# Designing a nanobody against a transthyretin/hydroxyisourate hydrolase domain-containing protein

The target, a transthyretin/hydroxyisourate hydrolase domain-containing protein: MKLVVSVMDGTNGQPADGLSVRLEQFGLDGWRRIWKGITGEDGRSGCAVSPGEIDGFSRLTLETDRYFATLGLRPFYSHITVELSGGEPHDRQELSVVLTPHGYVVCGAG

The starting nanobody binder, numbered sequentially rather than by an antibody scheme: QVQLVESGGGLVQVGGSLRLSCVVSGSIFSYSNVGWYRQAPGKRREMVADIDIDGDPRYAGSVKGRFTISRDNAKKTSYLQMNNVKPEDTGVYYCRLWSFDDYWGQGTQVTVSS

A model of the two together, with the target as the first chain:
């Protein structure tokens, strides 16, 4: 299974290059980081997930404050976190995101 | 083509130290998370340690304080320093590199003798 995130910067119509993302899994001791990535020139980042690595809820966090700060913009949100449903071993995890400093759209695809 | 080559395995006495290396061919190393997993006979492969693209490490509870993972992006190499080894650390140690794709090495045997 793969988690893929594709991010468009709605302020300039370009892929969001250099956006840090992290994937966490909820466990007995709370949320634990299992992967961290950064979007490339195509606005994409992704992570291969082995079948036994995700058991339960996971969440994806986009570090939007740093991203917009490098553009000289002050975002309304410090970051954006999308909690993904767990428990299905064959879930495809693809997210399409459009960002502006004051809003965002997240669409799941699979 | 991405290849992962582990080295540094072998026989080590209880309480001793061993350093494993994973050399990666390909520029993708700097954009990937890298980790070490191990498998003892009759058991499932388990995470030992990993280190993300920012250099932030994570450890399994059974090795925390004894093992140290590191990465050298210039050499495209990850290291696992194993200190104060225990019989339970015996197994085949695999290097894993993951981003969009998931790559595994062939494994290197570590045997802890008393």
């Amino acid at each position: 299974m793969k988690l893929v995130v594709s991010v468009m910067d709605g302020t300039n119509g370009q892929p969001a290059d250099g956006l840090s993302v992290r994937l966490e899994q909820f466990g007995l001791d709370g949320w634990r980081r299992i992967w961290k990535g950064i979007t490339g020139e195509d606005g994409r980042s992704g992570c291969a997930v082995s079948p036994g690595e995700i058991d339960g809820f996971s969440r994806l966090t986009l570090e939007t404050d740093r991203y917009f700060a490098t553009l000289g913009l002050r975002p309304f949100y410090s970051h954006i976190t999308v909690e993904l449903s767990g428990g299905e071993p064959h879930d495809r995890q693809e997210l399409s995101v459009v960002l502006t400093p004051h809003g965002y759209v997240v669409c799941g695809a699979g | 083509q991405v290849q992962l080559v582990e080295s540094g395995g072998g026989l080590v006495q209880v309480g001793g130290s061993l350093r494993l290396s994973c050399v990666v061919s390909g520029s993708i190393f700097s954009y990937s998370n890298v980790g070490w997993y191990r498998q003892a006979p009759g058991k499932r492969r388990e995470m030992v340690a990993d280190i993300d693209i920012d250099g932030d490490p994570r450890y399994a509870g059974s090795v925390k304080g004894r093992f140290t993972i590191s990465r050298d992006n210039a050499k495209k190499t990850s290291y696992l320093q194993m200190n104060n080894v225990k019989p339970e650390d015996t197994g085949v140690y695999y290097c894993r590199l993951w981003s969009f794709d998931d790559y595994w090495g062939q494994g290197t045997q570590v045997t802890v003798s008393s």

Every structure and every effect on binding here is a computational prediction, not a measurement.

## Design 1

Problem: The starting binder is the incumbent, or best so far, and takes the swaps I53->L, F100->W and D102->H. I53 rests against target K36, G37 and I38, F100 against target V4 and R44 through G46, and D102 against target A48. Is the binder predicted to become less sticky?

Solution: Yes, much less. No reliable pose emerges, so contacts cannot show which swap is responsible.

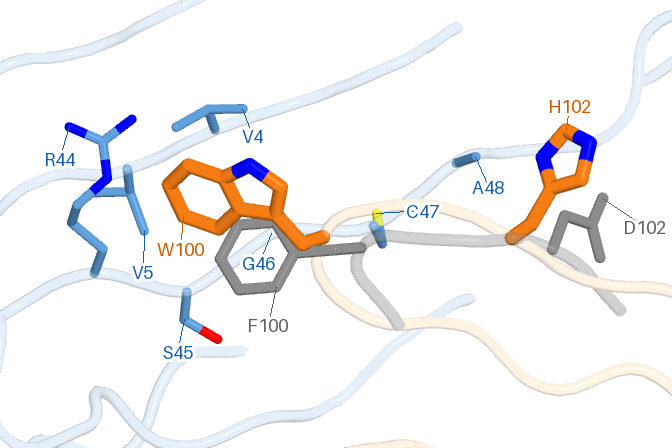
F100->W and D102->H near target V4, G46 and A48, with old side chains gray, new ones orange and target residues blue. Only one of the repeated predictions is pictured each time, with dashes for its possible hydrogen bonds; the text goes by what most predictions agree on, which may be fewer bonds.

## Design 2

Problem: W98->S, F100->S and D102->M all fall in CDR3. W98 grazes target I34, W35, C47 and A48, while F100 covers target V4 and D102 meets target A48. Is this variant expected to bind less well than the incumbent?

Solution: Yes, less well, and its placement is uncertain. Trading two aromatic rings for serines may remove too much nonpolar surface.

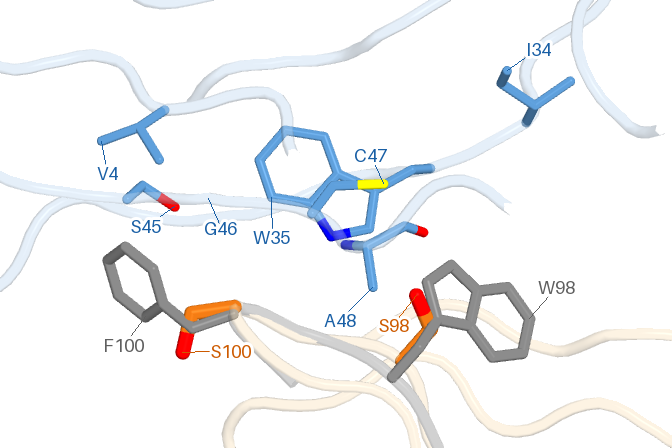
F100->S and W98->S, overlaid on the earlier pose, near target V4, W35 and C47.

## Design 3

Problem: D50->Y and D52->Q remove two CDR2 acids. Both form salt bridges with target R33, and D52 also pairs with target K36. Which direction does predicted binding move?

Solution: Sharply downward. There is no dependable pose to inspect, but leaving target R33 without its countercharges is a plausible cause.

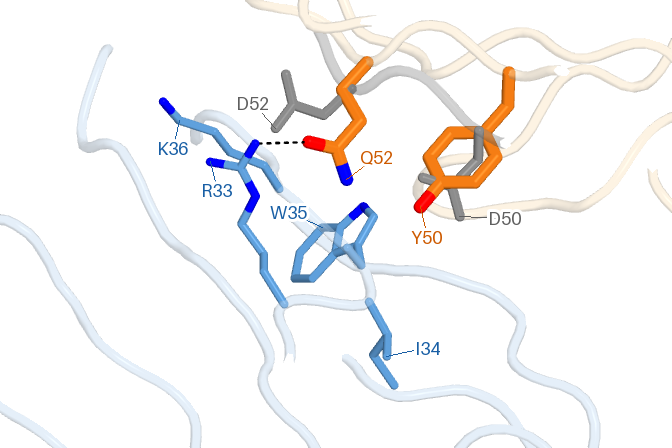
D52->Q and D50->Y beside target R33 and K36.

## Design 4

Problem: The swaps are N33->K in CDR1 and D54->Y in CDR2. Binder N33 lies against target W35 and hydrogen-bonds to the backbone of target K36, whose charge pairs with binder D54. Explain whether predicted affinity is gained or lost.

Solution: Much is lost, and the pose is unresolved. A lysine near target R33 and K36 could be repelled, though the tyrosine may also contribute.

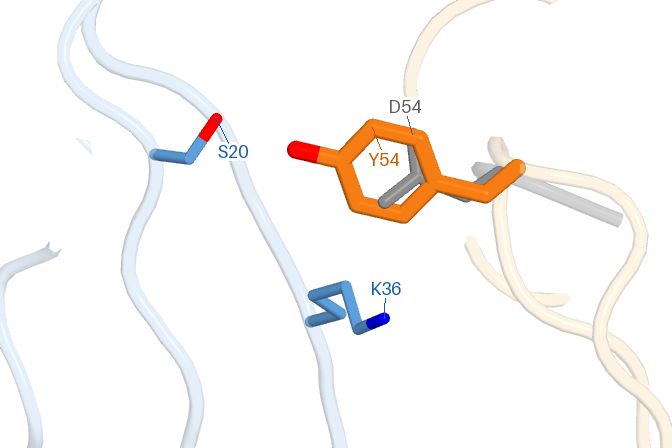
D54->Y, overlaid on the earlier pose, near target S20 and K36.

## Design 5

Problem: N33->I replaces the amide that bonds to the target K36 backbone, and D101->N neutralizes the CDR3 partner of target K2. What is the expected affinity change?

Solution: A large decrease, with no trustworthy pose. Isoleucine's side chain cannot hydrogen-bond and asparagine cannot form a salt bridge, so either loss might matter.

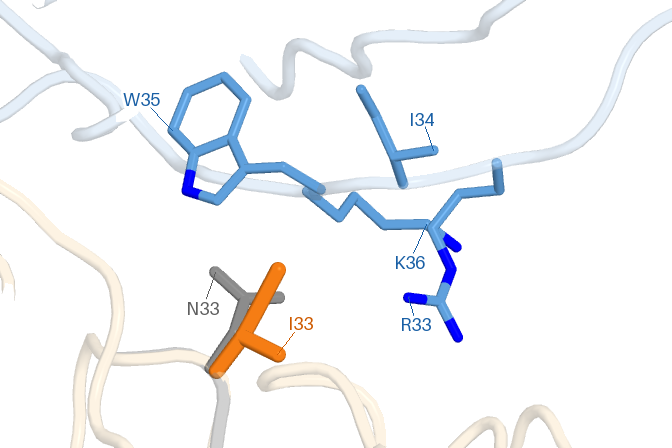
N33->I, overlaid on the earlier pose, near target W35 and K36.

## Design 6

Problem: D56->W comes with W98->F. In CDR2, D56 bonds through its backbone to target R33 and pairs with target K36; W98 skims the patch around target W35. Does the modelled binder become less sticky?

Solution: Yes, far less. With the binder's position uncertain, contacts do not explain the drop, and this design cannot separate the swaps.

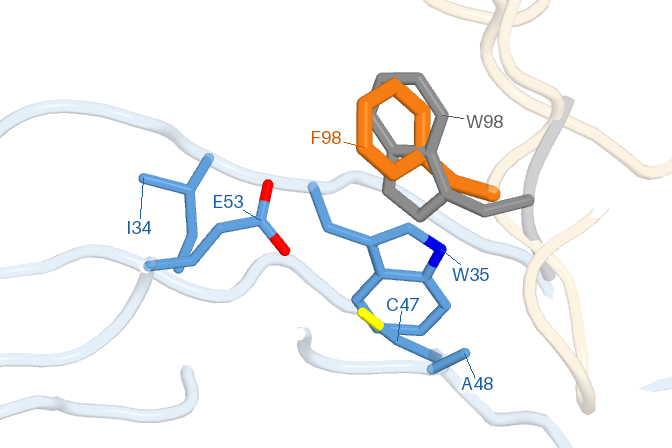
W98->F, overlaid on the earlier pose, near target I34, W35 and C47.

## Design 7

Problem: D50->T and D101->S put hydroxyls in place of the acids that bridge to target R33 and K2, respectively. Would the variant be predicted to bind less well?

Solution: Yes, far less well. It finds no convincing pose, perhaps because it complements the target's positive charges less fully.

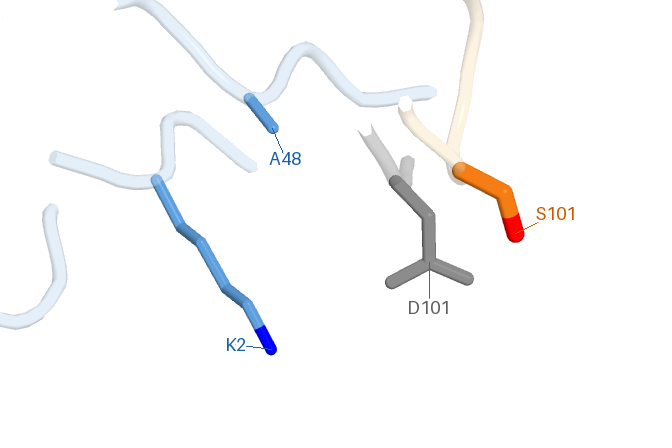
D101->S near target K2 and A48.

## Design 8

Problem: CDR3 takes W98->I, F100->D and D101->W. W98 brushes target W35, F100 sits on target V4 and G46, and D101 pairs with target K2. Which way does computed binding move?

Solution: Steeply downward, without a settled pose. A charge against nonpolar target V4 could be costly, but no swap is tested alone.

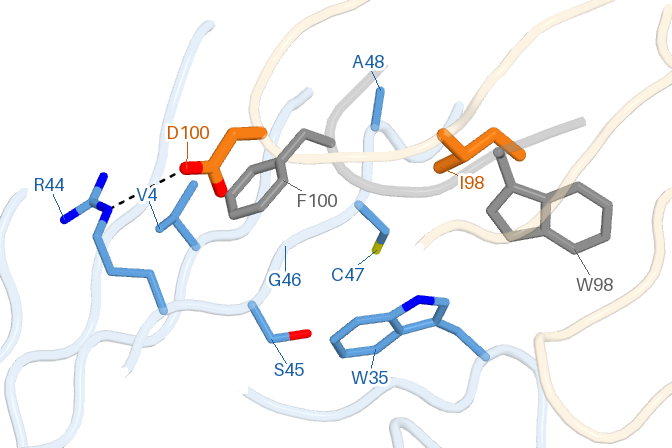
F100->D and W98->I near target V4, W35 and G46.

## Design 9

Problem: I53->L alters the side chain lying along target K36 through I38, and D101->E lengthens the acid paired with target K2. Does the variant gain or lose predicted affinity?

Solution: It loses a great deal, and no reliable contacts are available to say why. Both swaps preserve chemical character, which suggests that shape or reach matters at one site or both.

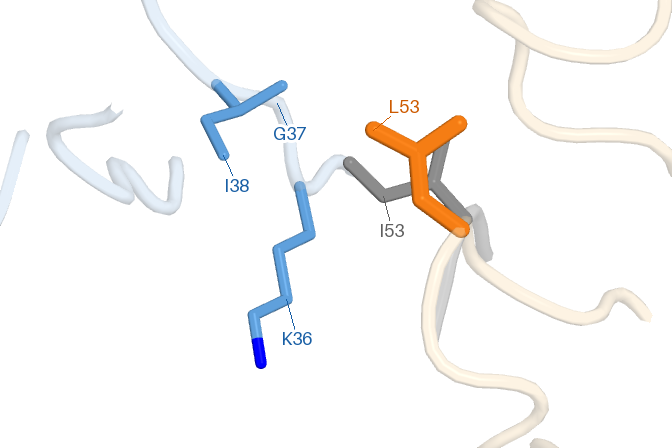
I53->L beside target K36, G37 and I38.

## Design 10

Problem: The swaps are N33->Q, W98->F and S99->T. Binder N33 contacts target W35 and K36, W98 only grazes target W35 and its neighbors, and S99 shares a backbone hydrogen bond with target A48. What affinity change is expected?

Solution: A large increase, and all three swaps enter the new incumbent. Q33 keeps the old contacts and adds hydrogen bonds to target R33 and the target I34 backbone. F98 settles against target W35, T99 keeps the backbone bond, and binder Y31 now meets target I38.

The longer amide and smaller ring probably fit this strand better, although the credit cannot be divided. The gain comes despite losing the salt bridges of binder D56 and D101 and the backbone bond from F100 to target G46. W98->F also appears in design 6, so suspicion there shifts toward D56->W.

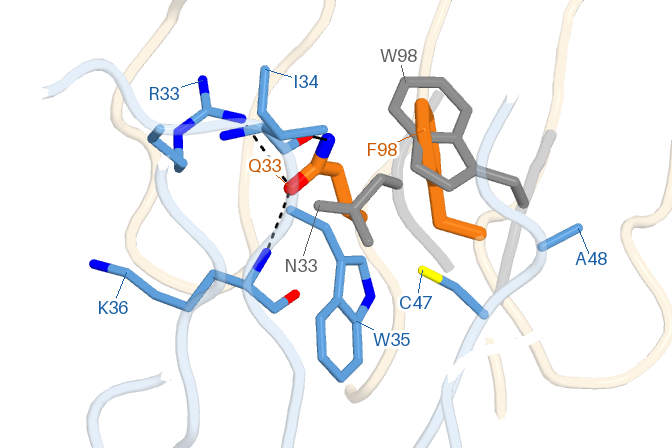
N33->Q and W98->F along target R33, I34, W35 and K36.

## Design 11

Problem: S30->R changes a CDR1 residue with no steady target contact. F100->P replaces the residue that covers target V4 and R44 through G46 and bonds through its backbone to target K2. Is the binder predicted to become less sticky?

Solution: No, it becomes stickier, and both swaps carry forward. P100 nestles against target K2, V4 and G46, while R30 just brushes target I38. Binder Y31 gains a backbone hydrogen bond with target I38, and D52 loses its bridge to target K36. Proline may stiffen CDR3 usefully, or the arginine may reposition CDR1.

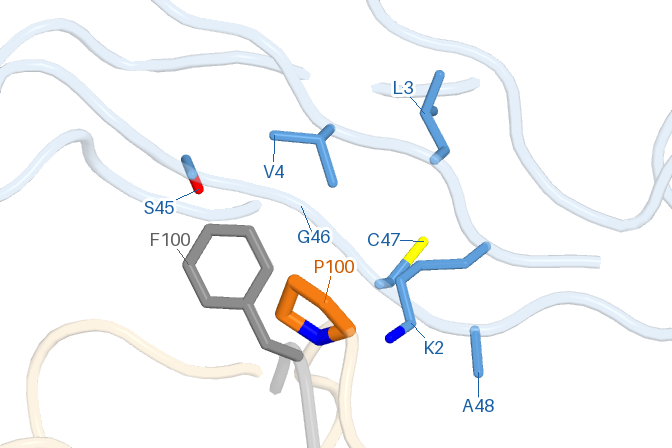
F100->P near target K2, V4 and G46.

## Design 12

Problem: D54->N neutralizes a partner of target K36, and F98->Y adds a hydroxyl to the ring against target W35. Is this variant expected to bind less well than the incumbent?

Solution: Yes, far less well. N54 hardly reaches target K36, Y98 still meets target W35, and binder Y31 loses its backbone bond to target I38. The hydroxyl may be poorly accommodated in a nonpolar spot, but the contacts do not establish that.

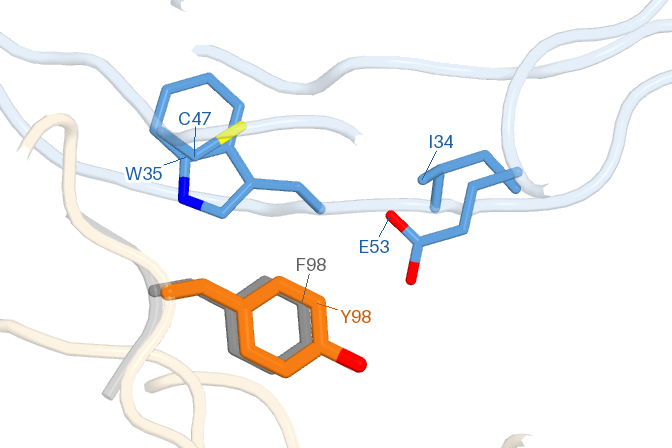
F98->Y near target I34, W35, C47 and E53.

## Design 13

Problem: CDR2 takes I53->P and R58->Q. I53 lies along target K36 through I38. R58 bonds to the target R33 backbone but sits near the positive charges of target R32 and R33. Which direction does predicted binding move?

Solution: Upward, making this the incumbent. P53 keeps the same packing partners, and Q58 keeps the hydrogen bond while leaning on target R33. Binder R96 regains a salt bridge with target E53, though binder D54 approaches the like-charged target E63. Relief of repulsion at position 58 is a likely benefit, and proline may steady the loop.

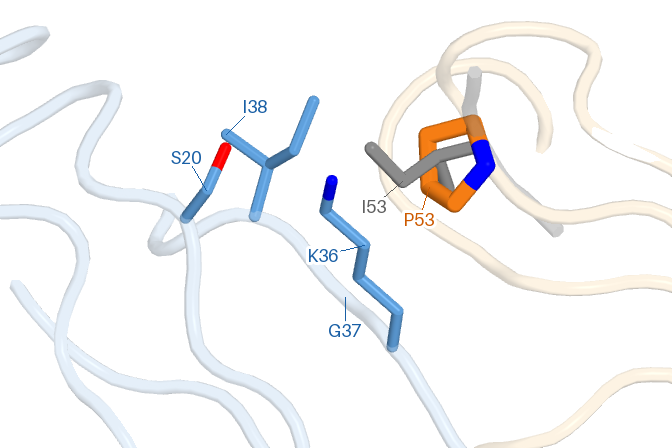
I53->P beside target K36, G37 and I38.

## Design 14

Problem: D54->A removes an acid that bridges to target K36 and R66 while lying near target E63. P57->G replaces a residue in faint contact with target R33. Explain whether predicted affinity is gained or lost.

Solution: Neither; it is roughly conserved, and the incumbent stays. A54 has no lasting contact, G57 still grazes target R33, and binder D52 recovers its bridge to target K36. That recovery and reduced repulsion may offset the lost bridges. Position 54 apparently can do without a charge, which points toward F98->Y in design 12.

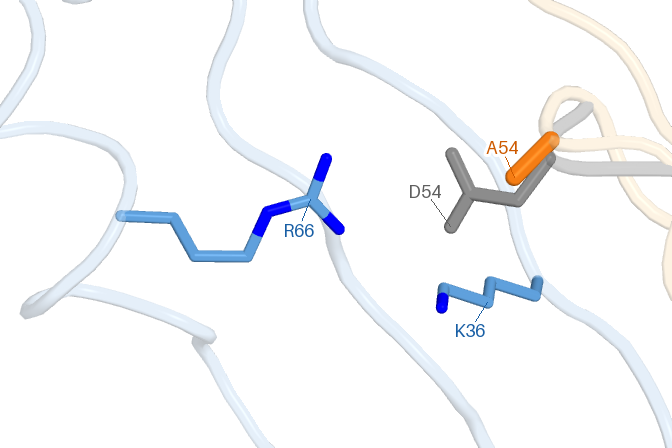
D54->A near target K36 and R66.

## Design 15

Problem: The swaps are D52->F, T99->I and D102->E. D52 pairs with target R33 and rests on target K36, while T99 and D102 both contact target A48. What is the expected affinity change?

Solution: A large decrease. F52 lies against target R33, W35 and K36, I99 keeps its backbone bond, and E102 scarcely reaches target A48. Target R33 loses its bonds to binder positions 33, 50 and 52, and Q33 also releases target I34. The ring probably disrupts this polar network, and a regained bridge from binder D56 to target K36 does not compensate.

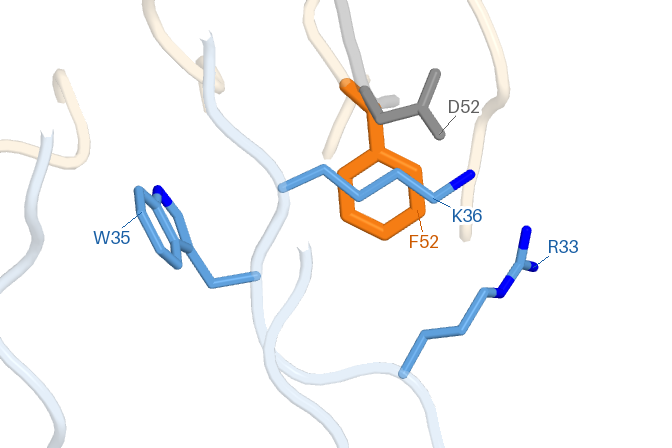
D52->F beside target R33, W35 and K36.

## Design 16

Problem: I51->W enlarges a CDR2 residue that skims target R33, and P100->W replaces the proline on target V4 and G46. Does the modelled binder become less sticky?

Solution: Yes, much less. W51 remains marginal to the interface, while W100 spreads over target K2, V4 and R44 through C47. These broader contacts do not explain the loss. Crowding within the binder or a less rigid CDR3 might.

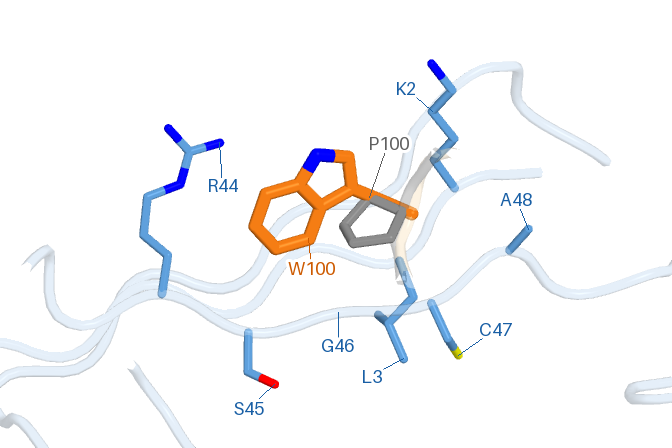
P100->W near target K2 and R44 through A48.

## Design 17

Problem: D50->Y replaces an acid paired with target R33, and D102->F replaces one resting on target A48. Would the variant be predicted to bind less well?

Solution: Yes, less well. Y50 only brushes target I34 and E53, and target R33 loses both that salt bridge and its hydrogen bond with binder Q33. F102 extends across target A48, V49 and S50, but the added packing seems not to repay the polar losses.

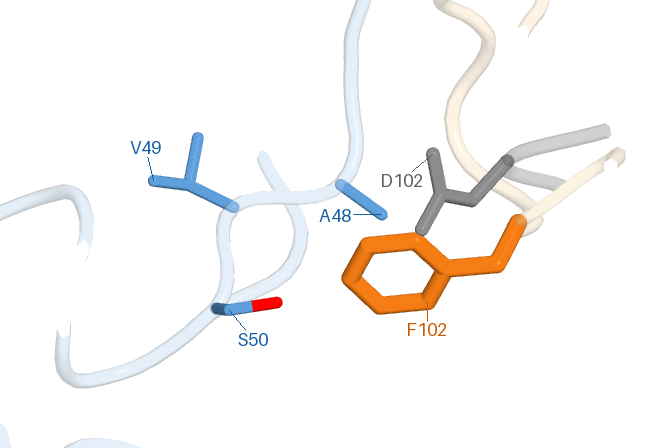
D102->F beside target A48, V49 and S50.

## Design 18

Problem: P53->I and T99->S restore starting residues, and D102->G removes a side chain. P53 lies along target K36 through I38, while T99 and D102 meet target A48. Which way does computed binding move?

Solution: Downward. I53 and S99 keep the same contacts, but G102 hardly meets target A48 and binder P100 slips off target V4. Despite new contacts from Q33 and F98 to target K36 and C47, looser loops may weaken the fit.

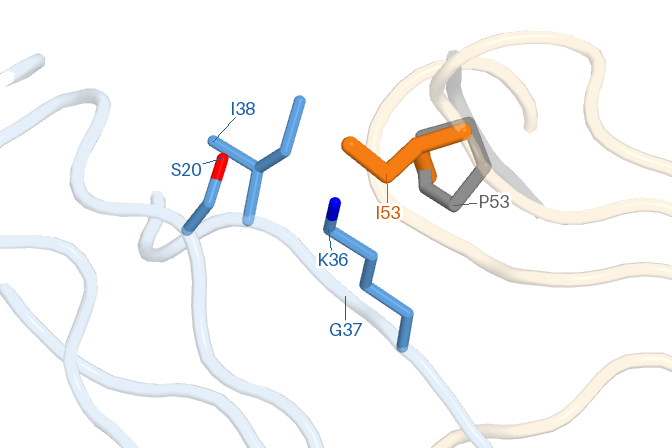
P53->I beside target K36, G37 and I38.

## What the target wants

The best binder overall is design 13, predicted to bind far better than the start. It carries S30->R, N33->Q, I53->P, R58->Q, W98->F, S99->T and F100->P.

Its sequence: QVQLVESGGGLVQVGGSLRLSCVVSGSIFRYSQVGWYRQAPGKRREMVADIDPDGDPQYAGSVKGRFTISRDNAKKTSYLQMNNVKPEDTGVYYCRLFTPDDYWGQGTQVTVSS

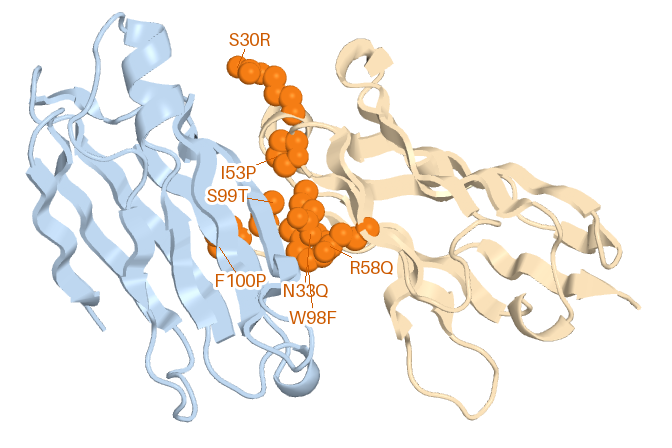
The final complex, with the target pale blue, the binder pale orange and side chains that differ from the start as orange spheres.

The predictions favor a polar network around target R33: acids at binder positions 50 and 52, glutamine at 33, and neutral glutamine rather than arginine at 58. Along the same target strand, they favor binder F98 against W35, binder P53 against K36 through I38, and binder Y31 against I38.

In CDR3, they favor compact P100 on target V4 and G46, with T99 bonding to the target A48 backbone and D102 resting on that residue. Binder R96 and framework Y37 hold target E53, and D101 again pairs with target K2 in the final model. The acid at binder position 54 appears dispensable.

The predictions disfavor aromatics at binder positions 50 and 52, tyrosine at 98 and tryptophan at 100, even where bulk adds contacts. Because every design combines swaps, each of these preferences remains an inference.